Designing a minibinder for the ribonuclease P protein component

How do you grip a surface that is both oily and positively charged? This site on the ribonuclease P protein component, from an unclassified Acidobacteriota bacterium, sets a valine-bearing strand among arginines and a lysine, beside a helix and a proline-rich tail. A binder has to cover nonpolar groups without leaving charges or backbone amides stranded away from water.

The target sequence is: MDKLLRRSDFKRVYAGGAKVVGRYLVIFALAGDGEMRRLGITATRKIGGAVVRNRARRRIRELARSREALLEGWGGEIVVNVRRACAEVAWNALAEDFERCVKRARTAPRPPVS

The starting binder, 88 residues long, is: MRIRNAEEFYERFLELLAERTPEIYERVKDESSEASARLEEEDGEYSIRLAYFDEDGDYTRIYLVFDEEDVSSEEALEEYGEYAFENL

Co-folded model of the target and the binder:
């Protein structure tokens, strides 16, 4: 999965994406027209220091890579907002939460045309 | 208040929504084609779906995802509820 790098891309996903709130993380998912997938990860200073933020990001990148099959047939942009718990909870608990959120995120309907 | 299942959690969630974020509650309390609050279930996994046009005219869709283990106690409900409302 390619990386989301630009602030404007994060803003677009926040504004237009479906917001999925799990137990330990939030996913914003903006469906695209192809099968290209991009991932951004947000870890603010409110969740902890650099060690905590880096651990949370690393765990989410690993889940995004190892669970990418859950997104087969879906393309778009995903931003994951992490809590402090993403760095601290048991791996299986985080993985289960990530999987539930991704499954829900991919089925969110597009906004109505108006 | 004791919560035993997802339906009771959903009813409690709506009460908290009305108390803490009444502007969202008012937009979703009367279901329409473009605005709703619903409890959805698939294979034992639940979501509370909130969908509405916000004050800027952007269509907002928020899904609060959980299973019955996540909401089986008052302590779990309080922890999840606080997190969920931080993210509305």
């Amino acid at each position: 999965m390619d990386k989301l790098l630009r602030r404007s891309d994060f803003k677009r996903v926040y504004a237009g994406g479906a917001k999925v709130v799990g137990r330990y993380l939030v996913i914003f998912a903006l469906a695209g027209d192809g099968e290209m997938r991009r991932l951004g990860i947000t870890a603010t200073r409110k969740i902890g220091g650099a060690v905590v933020r880096n651990r949370a990001r690393r765990r989410i990148r690993e889940l995004a890579r190892s669970r990418e099959a859950l997104l087969e047939g879906w393309g778009g942009e995903i931003v994951v907002n992490v809590r402090r718990a993403c760095a601290e909870v048991a791996w299986n608990a985080l993985a289960e939460d990530f999987e539930r959120c991704v499954k829900r995120a991919r089925t969110a309907p597009r906004p109505p045309v108006s | 208040m004791r919560i035993r299942n997802a339906e009771e959690f959903y009813e409690r969630f709506l009460e908290l929504l009305a108390e803490r974020t009444p502007e969202i509650y008012e937009r979703v309390k009367d279901e329409s084609s473009e605005a709703s609050a619903r409890l959805e279930e698939e294979d034992g996994e639940y979501s509370i779906r909130l969908a509405y046009f916000d004050e800027d005219g952007d269509y907002t869709r928020i899904y609060l995802v959980f299973d019955e283990e996540d909401v089986s106690s008052e302590e779990a409900l309080e922890e999840y509820g606080e997190y969920a409302f931080e993210n509305l």

Nothing here has been made or tested; all structures and outcomes are computed predictions. The starting design, our first lead, pairs its third strand with target K19 and V21 and lays its fourth helix alongside. Each round modifies the current lead and is judged against it.

Round 1 swaps S to E at position 47 and Y to L at position 63. Binder S47, in the second strand, hydrogen-bonds to target R104. Y63, in the third, pairs backbones with target K19 and V21 and covers target V20, R104 and A108. Can you identify the impact on binding strength?

Result: Predicted binding strength falls sharply. No reliable bound arrangement emerges, so contacts cannot explain the loss, though leucine may cover too little of the tyrosine's patch.

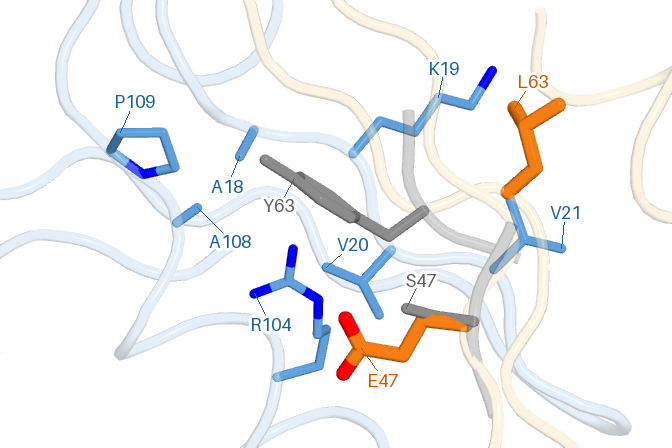
Y to L at 63 and S to E at 47, overlaid on the earlier pose near target V20, R104 and A108, with old side chains gray, new ones orange and target residues blue. Dashes in these pictures mark polar contacts in a single prediction; the text follows the consensus of the predictions, so the two can differ.

Round 2 swaps Y to R at position 80 and Y to F at position 83, both in the fourth helix. Y80 hydrogen-bonds to the backbone of target V21 and touches target G22 and R23; binder Y83 lies against target R23 through V26 and target R83. Might you tell me whether this makes a weaker binder?

Result: Not weaker; predicted to be stronger, in fact, and both swaps are kept. R80 hydrogen-bonds to the backbone of target G22, while F83 leaves target V26 and reaches target V21 and G22. Arginine suits backbone carbonyls and phenylalanine suits valine, so either could be helping.

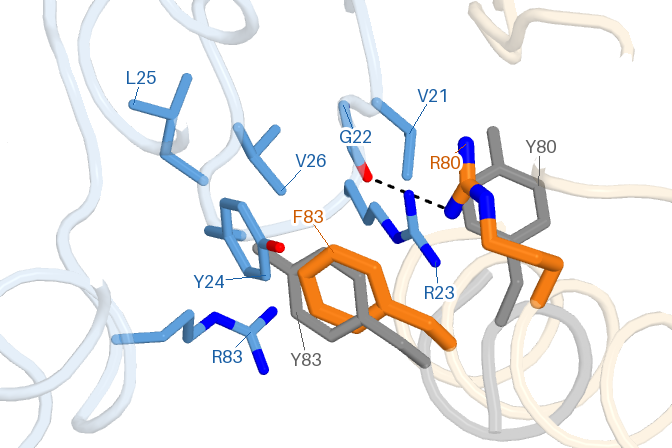
Y to F at 83 and Y to R at 80, with target V21 through V26 and R83.

Round 3 swaps V to F at position 65, D to S at position 67 and F to M at position 83. Third-strand V65 touches target V20 and R104, loop residue D67 forms a salt bridge with target R100, and F83 spans target V21 through L25 and R83. Does stronger binding follow?

Result: No, modelled binding weakens greatly. F65 adds target R100 and C101, S67 trades the salt bridge for a hydrogen bond to target R23, and M83 keeps only target V21 and R83. Crowding, lost charge pairing and reduced coverage are all plausible causes.

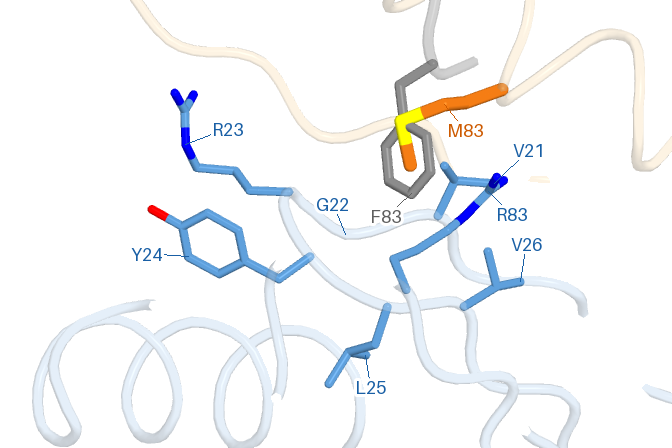
F to M at 83, with target V21 through V26 and R83.

Round 4 swaps F to H at position 53 and R to A at position 80. Second-strand F53 has no lasting target contact, while R80 engages target G22 and R23. What's the verdict?

Result: Unfavourable, with weaker predicted binding. Neither new residue holds on to the target. Alanine cannot replace arginine's reach or hydrogen bond, which is the likelier cause.

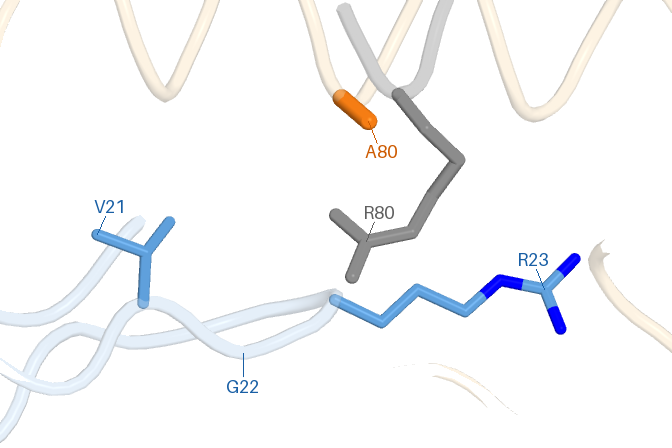
R to A at 80, beside target V21, G22 and R23.

Round 5 swaps E to W at position 45 and F to K at position 83. Second-strand E45 rests against target R100, and F83 covers target V21 through L25 and R83. Would this variant bind better or worse than the current lead?

Result: Far worse, by prediction. The binder finds no dependable placement, leaving no contacts to inspect. Lysine would bring positive charge near target R83, but the bulky tryptophan may share the blame.

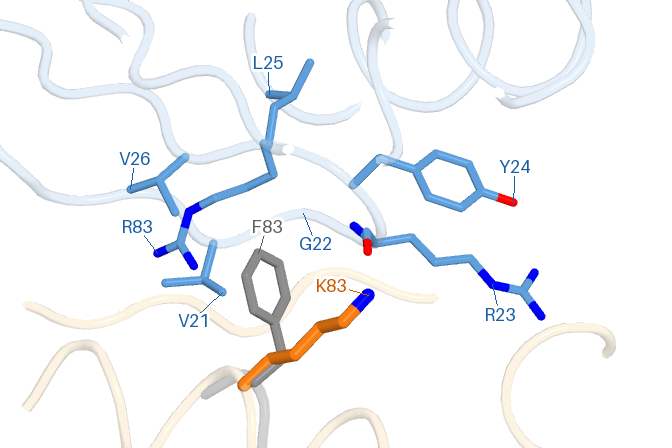
F to K at 83, overlaid on the earlier pose near target V21 through V26 and R83.

Round 6 swaps E to T at position 45, F to Y at position 53 and R to V at position 80. E45 touches target R100, F53 has no steady partner, and R80 bonds to the backbone of target G22. Is this a better binder, a worse one or an equivalent?

Result: A worse binder, as computed. T45 still meets target R100, but Y53 only grazes target P112, and V80 scarcely reaches target R23. As in round 4, a short side chain at 80 forfeits a hydrogen bond that probably matters.

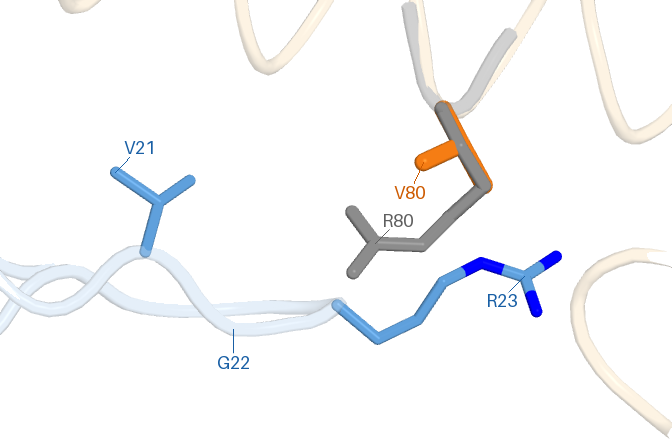
R to V at 80, beside target V21, G22 and R23.

Round 7 swaps S to W at position 47 and R to W at position 61. S47 hydrogen-bonds to target R104, and third-strand R61 to the backbones of target G16 and P109. What is the impact on binding strength?

Result: Predicted binding strength decreases. W47 leans on target R104 and W61 on target P109, but those hydrogen bonds vanish, along with binder E40's salt bridge to target R104. Bulk seems a poor substitute for well-placed polar groups.

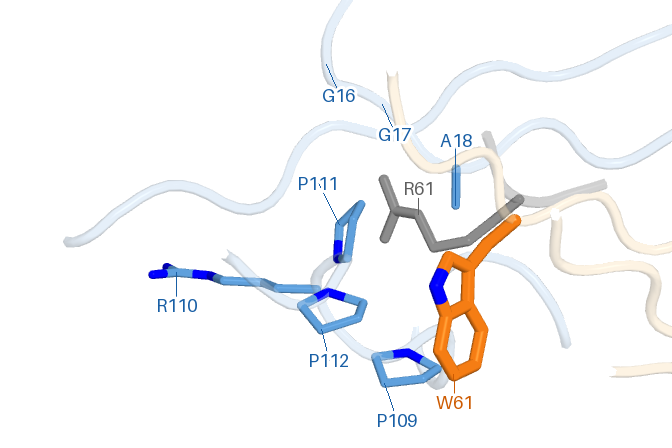
R to W at 61, with target G16 through A18 and P109 through P112.

Round 8 swaps I to F at position 3 and V to F at position 65. I3, in the first helix, has no regular target contact; V65 touches target V20 and R104 and pairs backbones with target V21. Could you tell me whether this weakens the binder?

Result: Yes, it is predicted to be much weaker. F3 stays off the interface. F65 reaches target R100 and C101 but loses its backbone bond, and binder D67 loses its salt bridge. Together with round 3, this suggests that a rigid ring fits poorly at 65.

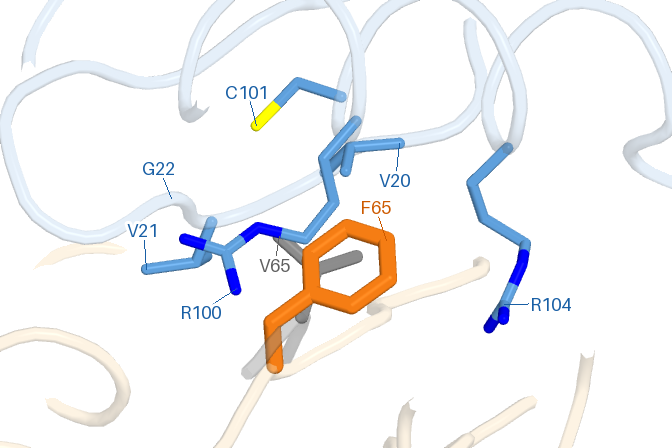
V to F at 65, among target V20, V21, R100, C101 and R104.

Round 9 swaps D to R at position 58, A to F at position 84 and N to Q at position 87. Third-strand D58 lacks a steady partner. In the fourth helix, A84 just brushes target V21, and N87 contacts target K19, V26 and R83. Do these swaps bring stronger binding?

Result: Yes, stronger binding is predicted, and all three enter the current lead. R58 touches target A15, F84 and Q87 both settle against target V21, and Q87 adds a hydrogen bond to target K19. Fuller burial of that valine is a plausible reason, although no swap is isolated.

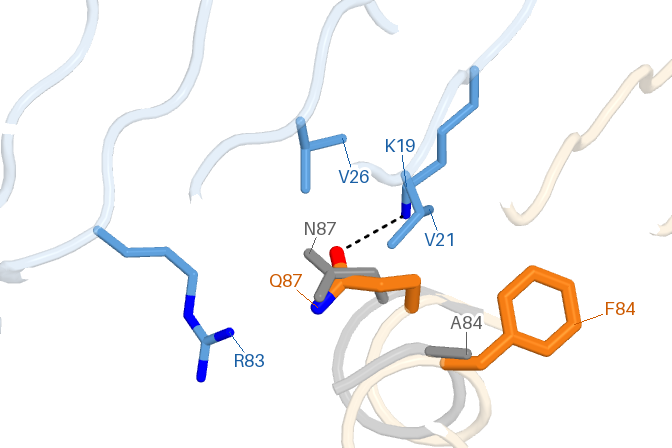
N to Q at 87 and A to F at 84, with target K19, V21, V26 and R83.

Round 10 swaps E to I at position 42 and V to M at position 65. First-strand E42 makes no persistent contact, while V65 pairs with target V21 and now touches target R100 and R104. What's your verdict?

Result: Favourable: computed binding improves, and both swaps carry forward. I42 meets target R104. M65 keeps the backbone bond while spreading over target V20, V21, G22, R100 and R104, and binder E45 gains a salt bridge to target R100. Flexible methionine may fill a space that phenylalanine cannot fit, and isoleucine may contribute too.

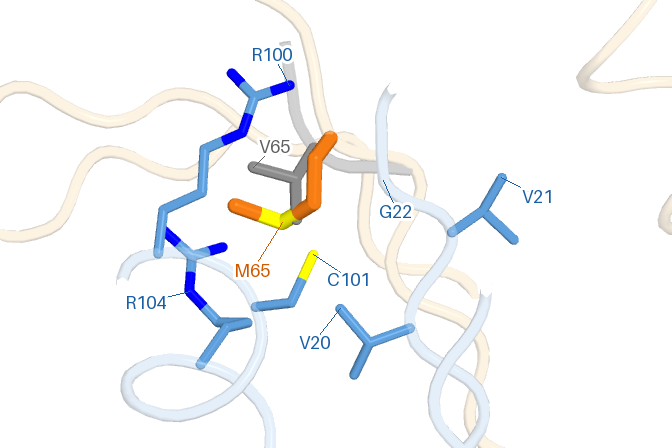
V to M at 65, among target V20 through G22, R100 and R104.

Round 11 swaps R to L at position 49, R to H at position 80 and F to V at position 83. Second-strand R49 skims target P109, R80 bonds to the backbones of target V21 and G22, and F83 touches target V21 and R83. Would the variant bind better or worse?

Result: Much worse than the current lead, in the prediction. No trustworthy complex forms, so we can only guess that shortening two helix residues removes too much support.

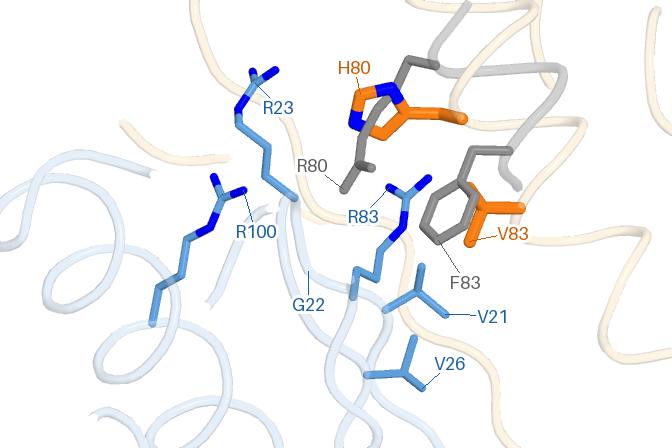
F to V at 83 and R to H at 80, overlaid on the earlier pose near target V21, G22, R23 and R83.

Round 12 swaps E to R at position 45, I to M at position 62 and F to Y at position 83. E45 pairs its charge with target R100, third-strand I62 lightly touches target K19, and F83 sits against target V21 and R83. How would you rate it: better, worse or equivalent?

Result: A worse binder, as modelled. M62 rests on target K19, and Y83 keeps the same partners. R45 finds a salt bridge with target E96 but lies close to target R100. That repulsion, or the cost of burying a hydroxyl at 83, could explain the decline.

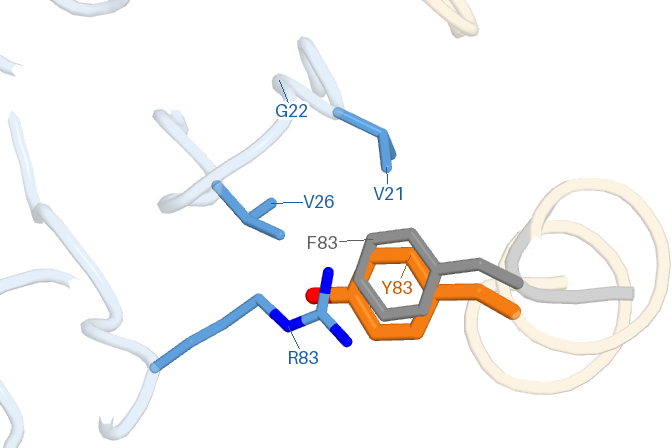
F to Y at 83, with target V21, G22, V26 and R83.

Round 13 swaps L to I at position 64, in the third strand, and F to L at position 84. Both existing residues press against target V21. Can you identify the effect on binding strength?

Result: Computed binding strength decreases. L84 still meets target V21, but I64 hardly does, and binder E45 loses its salt bridge. Since both replacements are nonpolar, shape appears to matter around this valine.

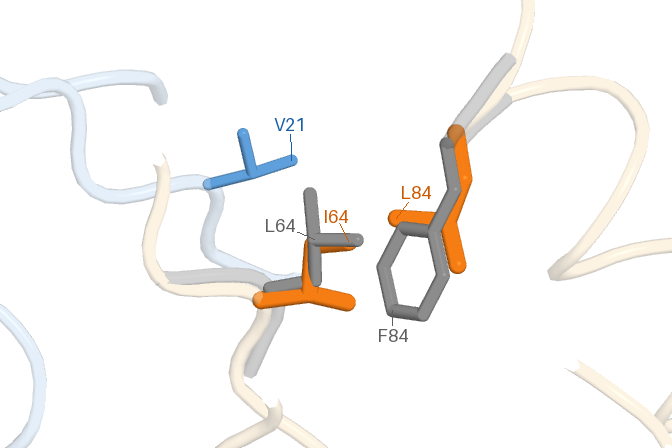
F to L at 84 and L to I at 64, around target V21.

Round 14 swaps M to V at position 65 and F to A at position 84. M65 spans target V20 through G22, R100 and R104, while F84 covers target V21. I wonder, does this make a weaker binder?

Result: Yes, a far weaker one is predicted. V65 keeps its backbone bond but packs only against target R100 and R104, and A84 falls out of contact. Reversing these two earlier swaps supports their joint value, probably in covering the target strand.

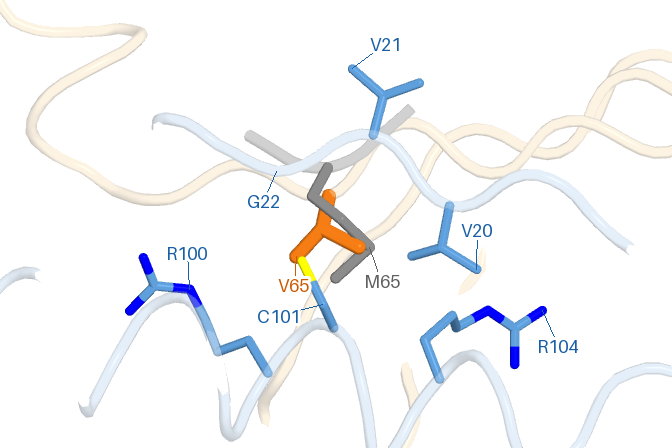
M to V at 65, among target V20 through G22, R100 and R104.

Round 15 swaps D to W at position 43 and Y to W at position 63. Loop residue D43 has no stable target contact, while Y63 covers target V20, R104 and A108. Does this bind more strongly than the current lead?

Result: No, predicted binding weakens. W43 finds no partner. W63 keeps the tyrosine's contacts and adds target A18, yet binder E45 loses its bonds to target R100 and R104. The larger ring may nudge its neighbours out of place.

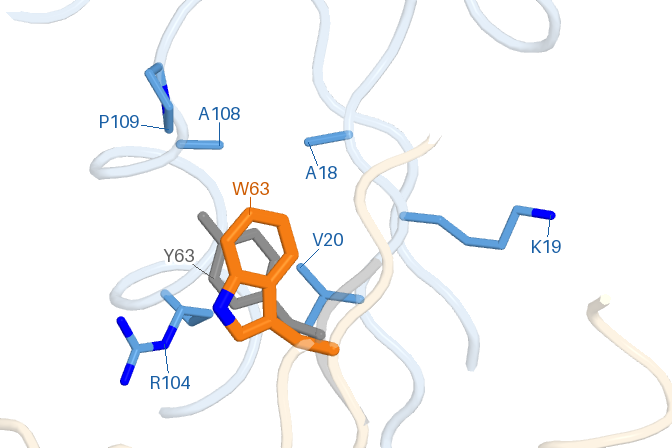
Y to W at 63, with target A18, V20, R104 and A108.

Round 16 swaps E to A at position 45 and F to W at position 83. E45 bonds to target R100 and R104, and F83 touches target V21 and R83. What's the verdict here?

Result: Neutral. Predicted binding is about the same, so the current lead stays. A45 touches target R100 but gives up both bonds, while W83 adds target V26 and a hydrogen bond to the backbone of target G22. Both swaps may be harmless, or a gain may cancel a loss.

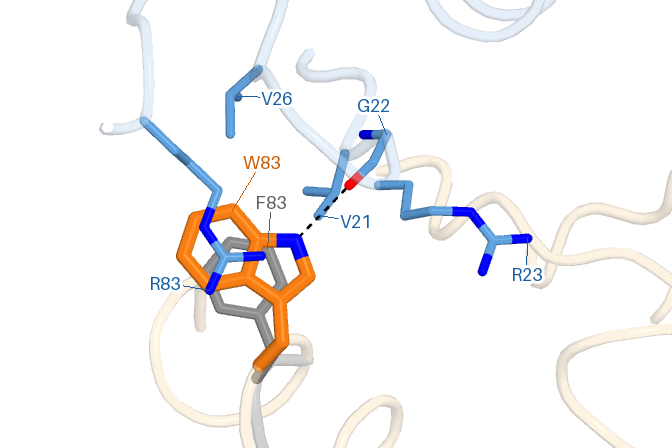
F to W at 83, with target V21, G22, V26 and R83.

Round 17 swaps I to Q at position 62, Y to Q at position 63 and F to E at position 83. I62 grazes target K19, Y63 covers target V20, R104 and A108, and F83 meets target V21 and R83. Would this bind better or worse than the current lead?

Result: Far worse, as computed. Q62 touches target K19, Q63 hydrogen-bonds to the backbone of target R104, and E83 forms a salt bridge with target R83. However, Q63 leaves target A108 and E83 leaves target V21. The new polar bonds apparently cannot repay the loss of two aromatic rings.

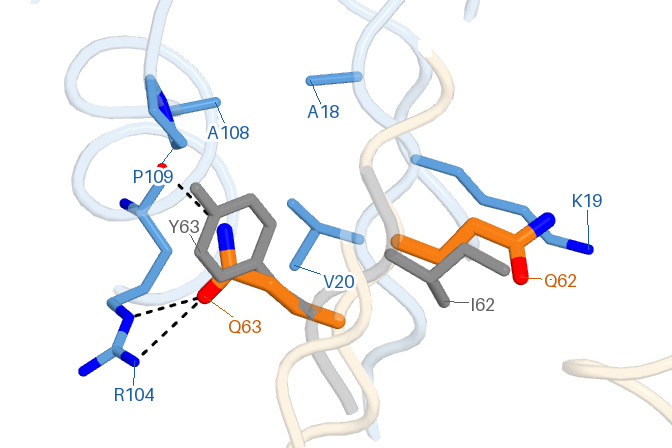
Y to Q at 63 and I to Q at 62, with target K19, V20, R104 and A108.

The best design is the lead from round 10, predicted to bind far better than the start. It carries I42, R58, M65, R80, F83, F84 and Q87.

Its sequence is: MRIRNAEEFYERFLELLAERTPEIYERVKDESSEASARLEEIDGEYSIRLAYFDEDGRYTRIYLMFDEEDVSSEEALEERGEFFFEQL

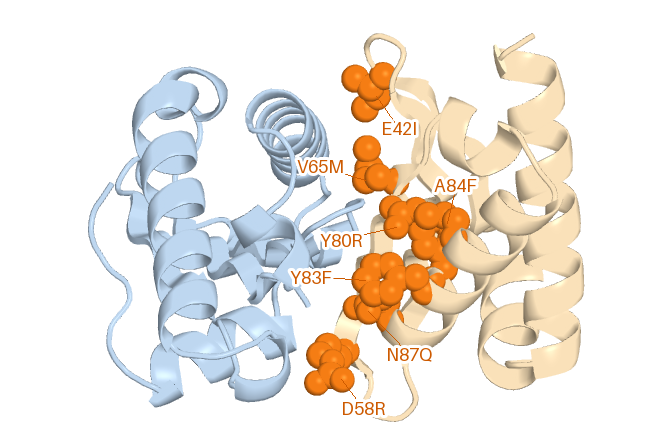
The whole final complex, with the target pale blue, the binder pale orange and side chains that differ from the start as orange spheres.

What does this target want from a binder? The predictions favour a strand that pairs with target K19 and V21 through binder positions 61, 63 and 65, with closely fitting nonpolar cover around it. That means tyrosine at 63 and flexible methionine at 65 over target V20, and binder L64, F83 and F84 around target V21. Tryptophan at 83 appears tolerable, at least alongside alanine at 45.

Around this core, they favour arginines at 61 and 80 that reach the target's backbone, and glutamine at 87 beside target K19 and V21. Binder E40, I42 and S47 attend to target R104, while the acidic E45, D67 and D70 meet target R100 or R23.

Because the swaps come in groups, the warnings are inferences. The predictions argue against phenylalanine at 65, short side chains at 80, small or charged ones at 83, paired tryptophans at 47 and 61, replacing the tyrosine at 63, and thinning the cover over target V21.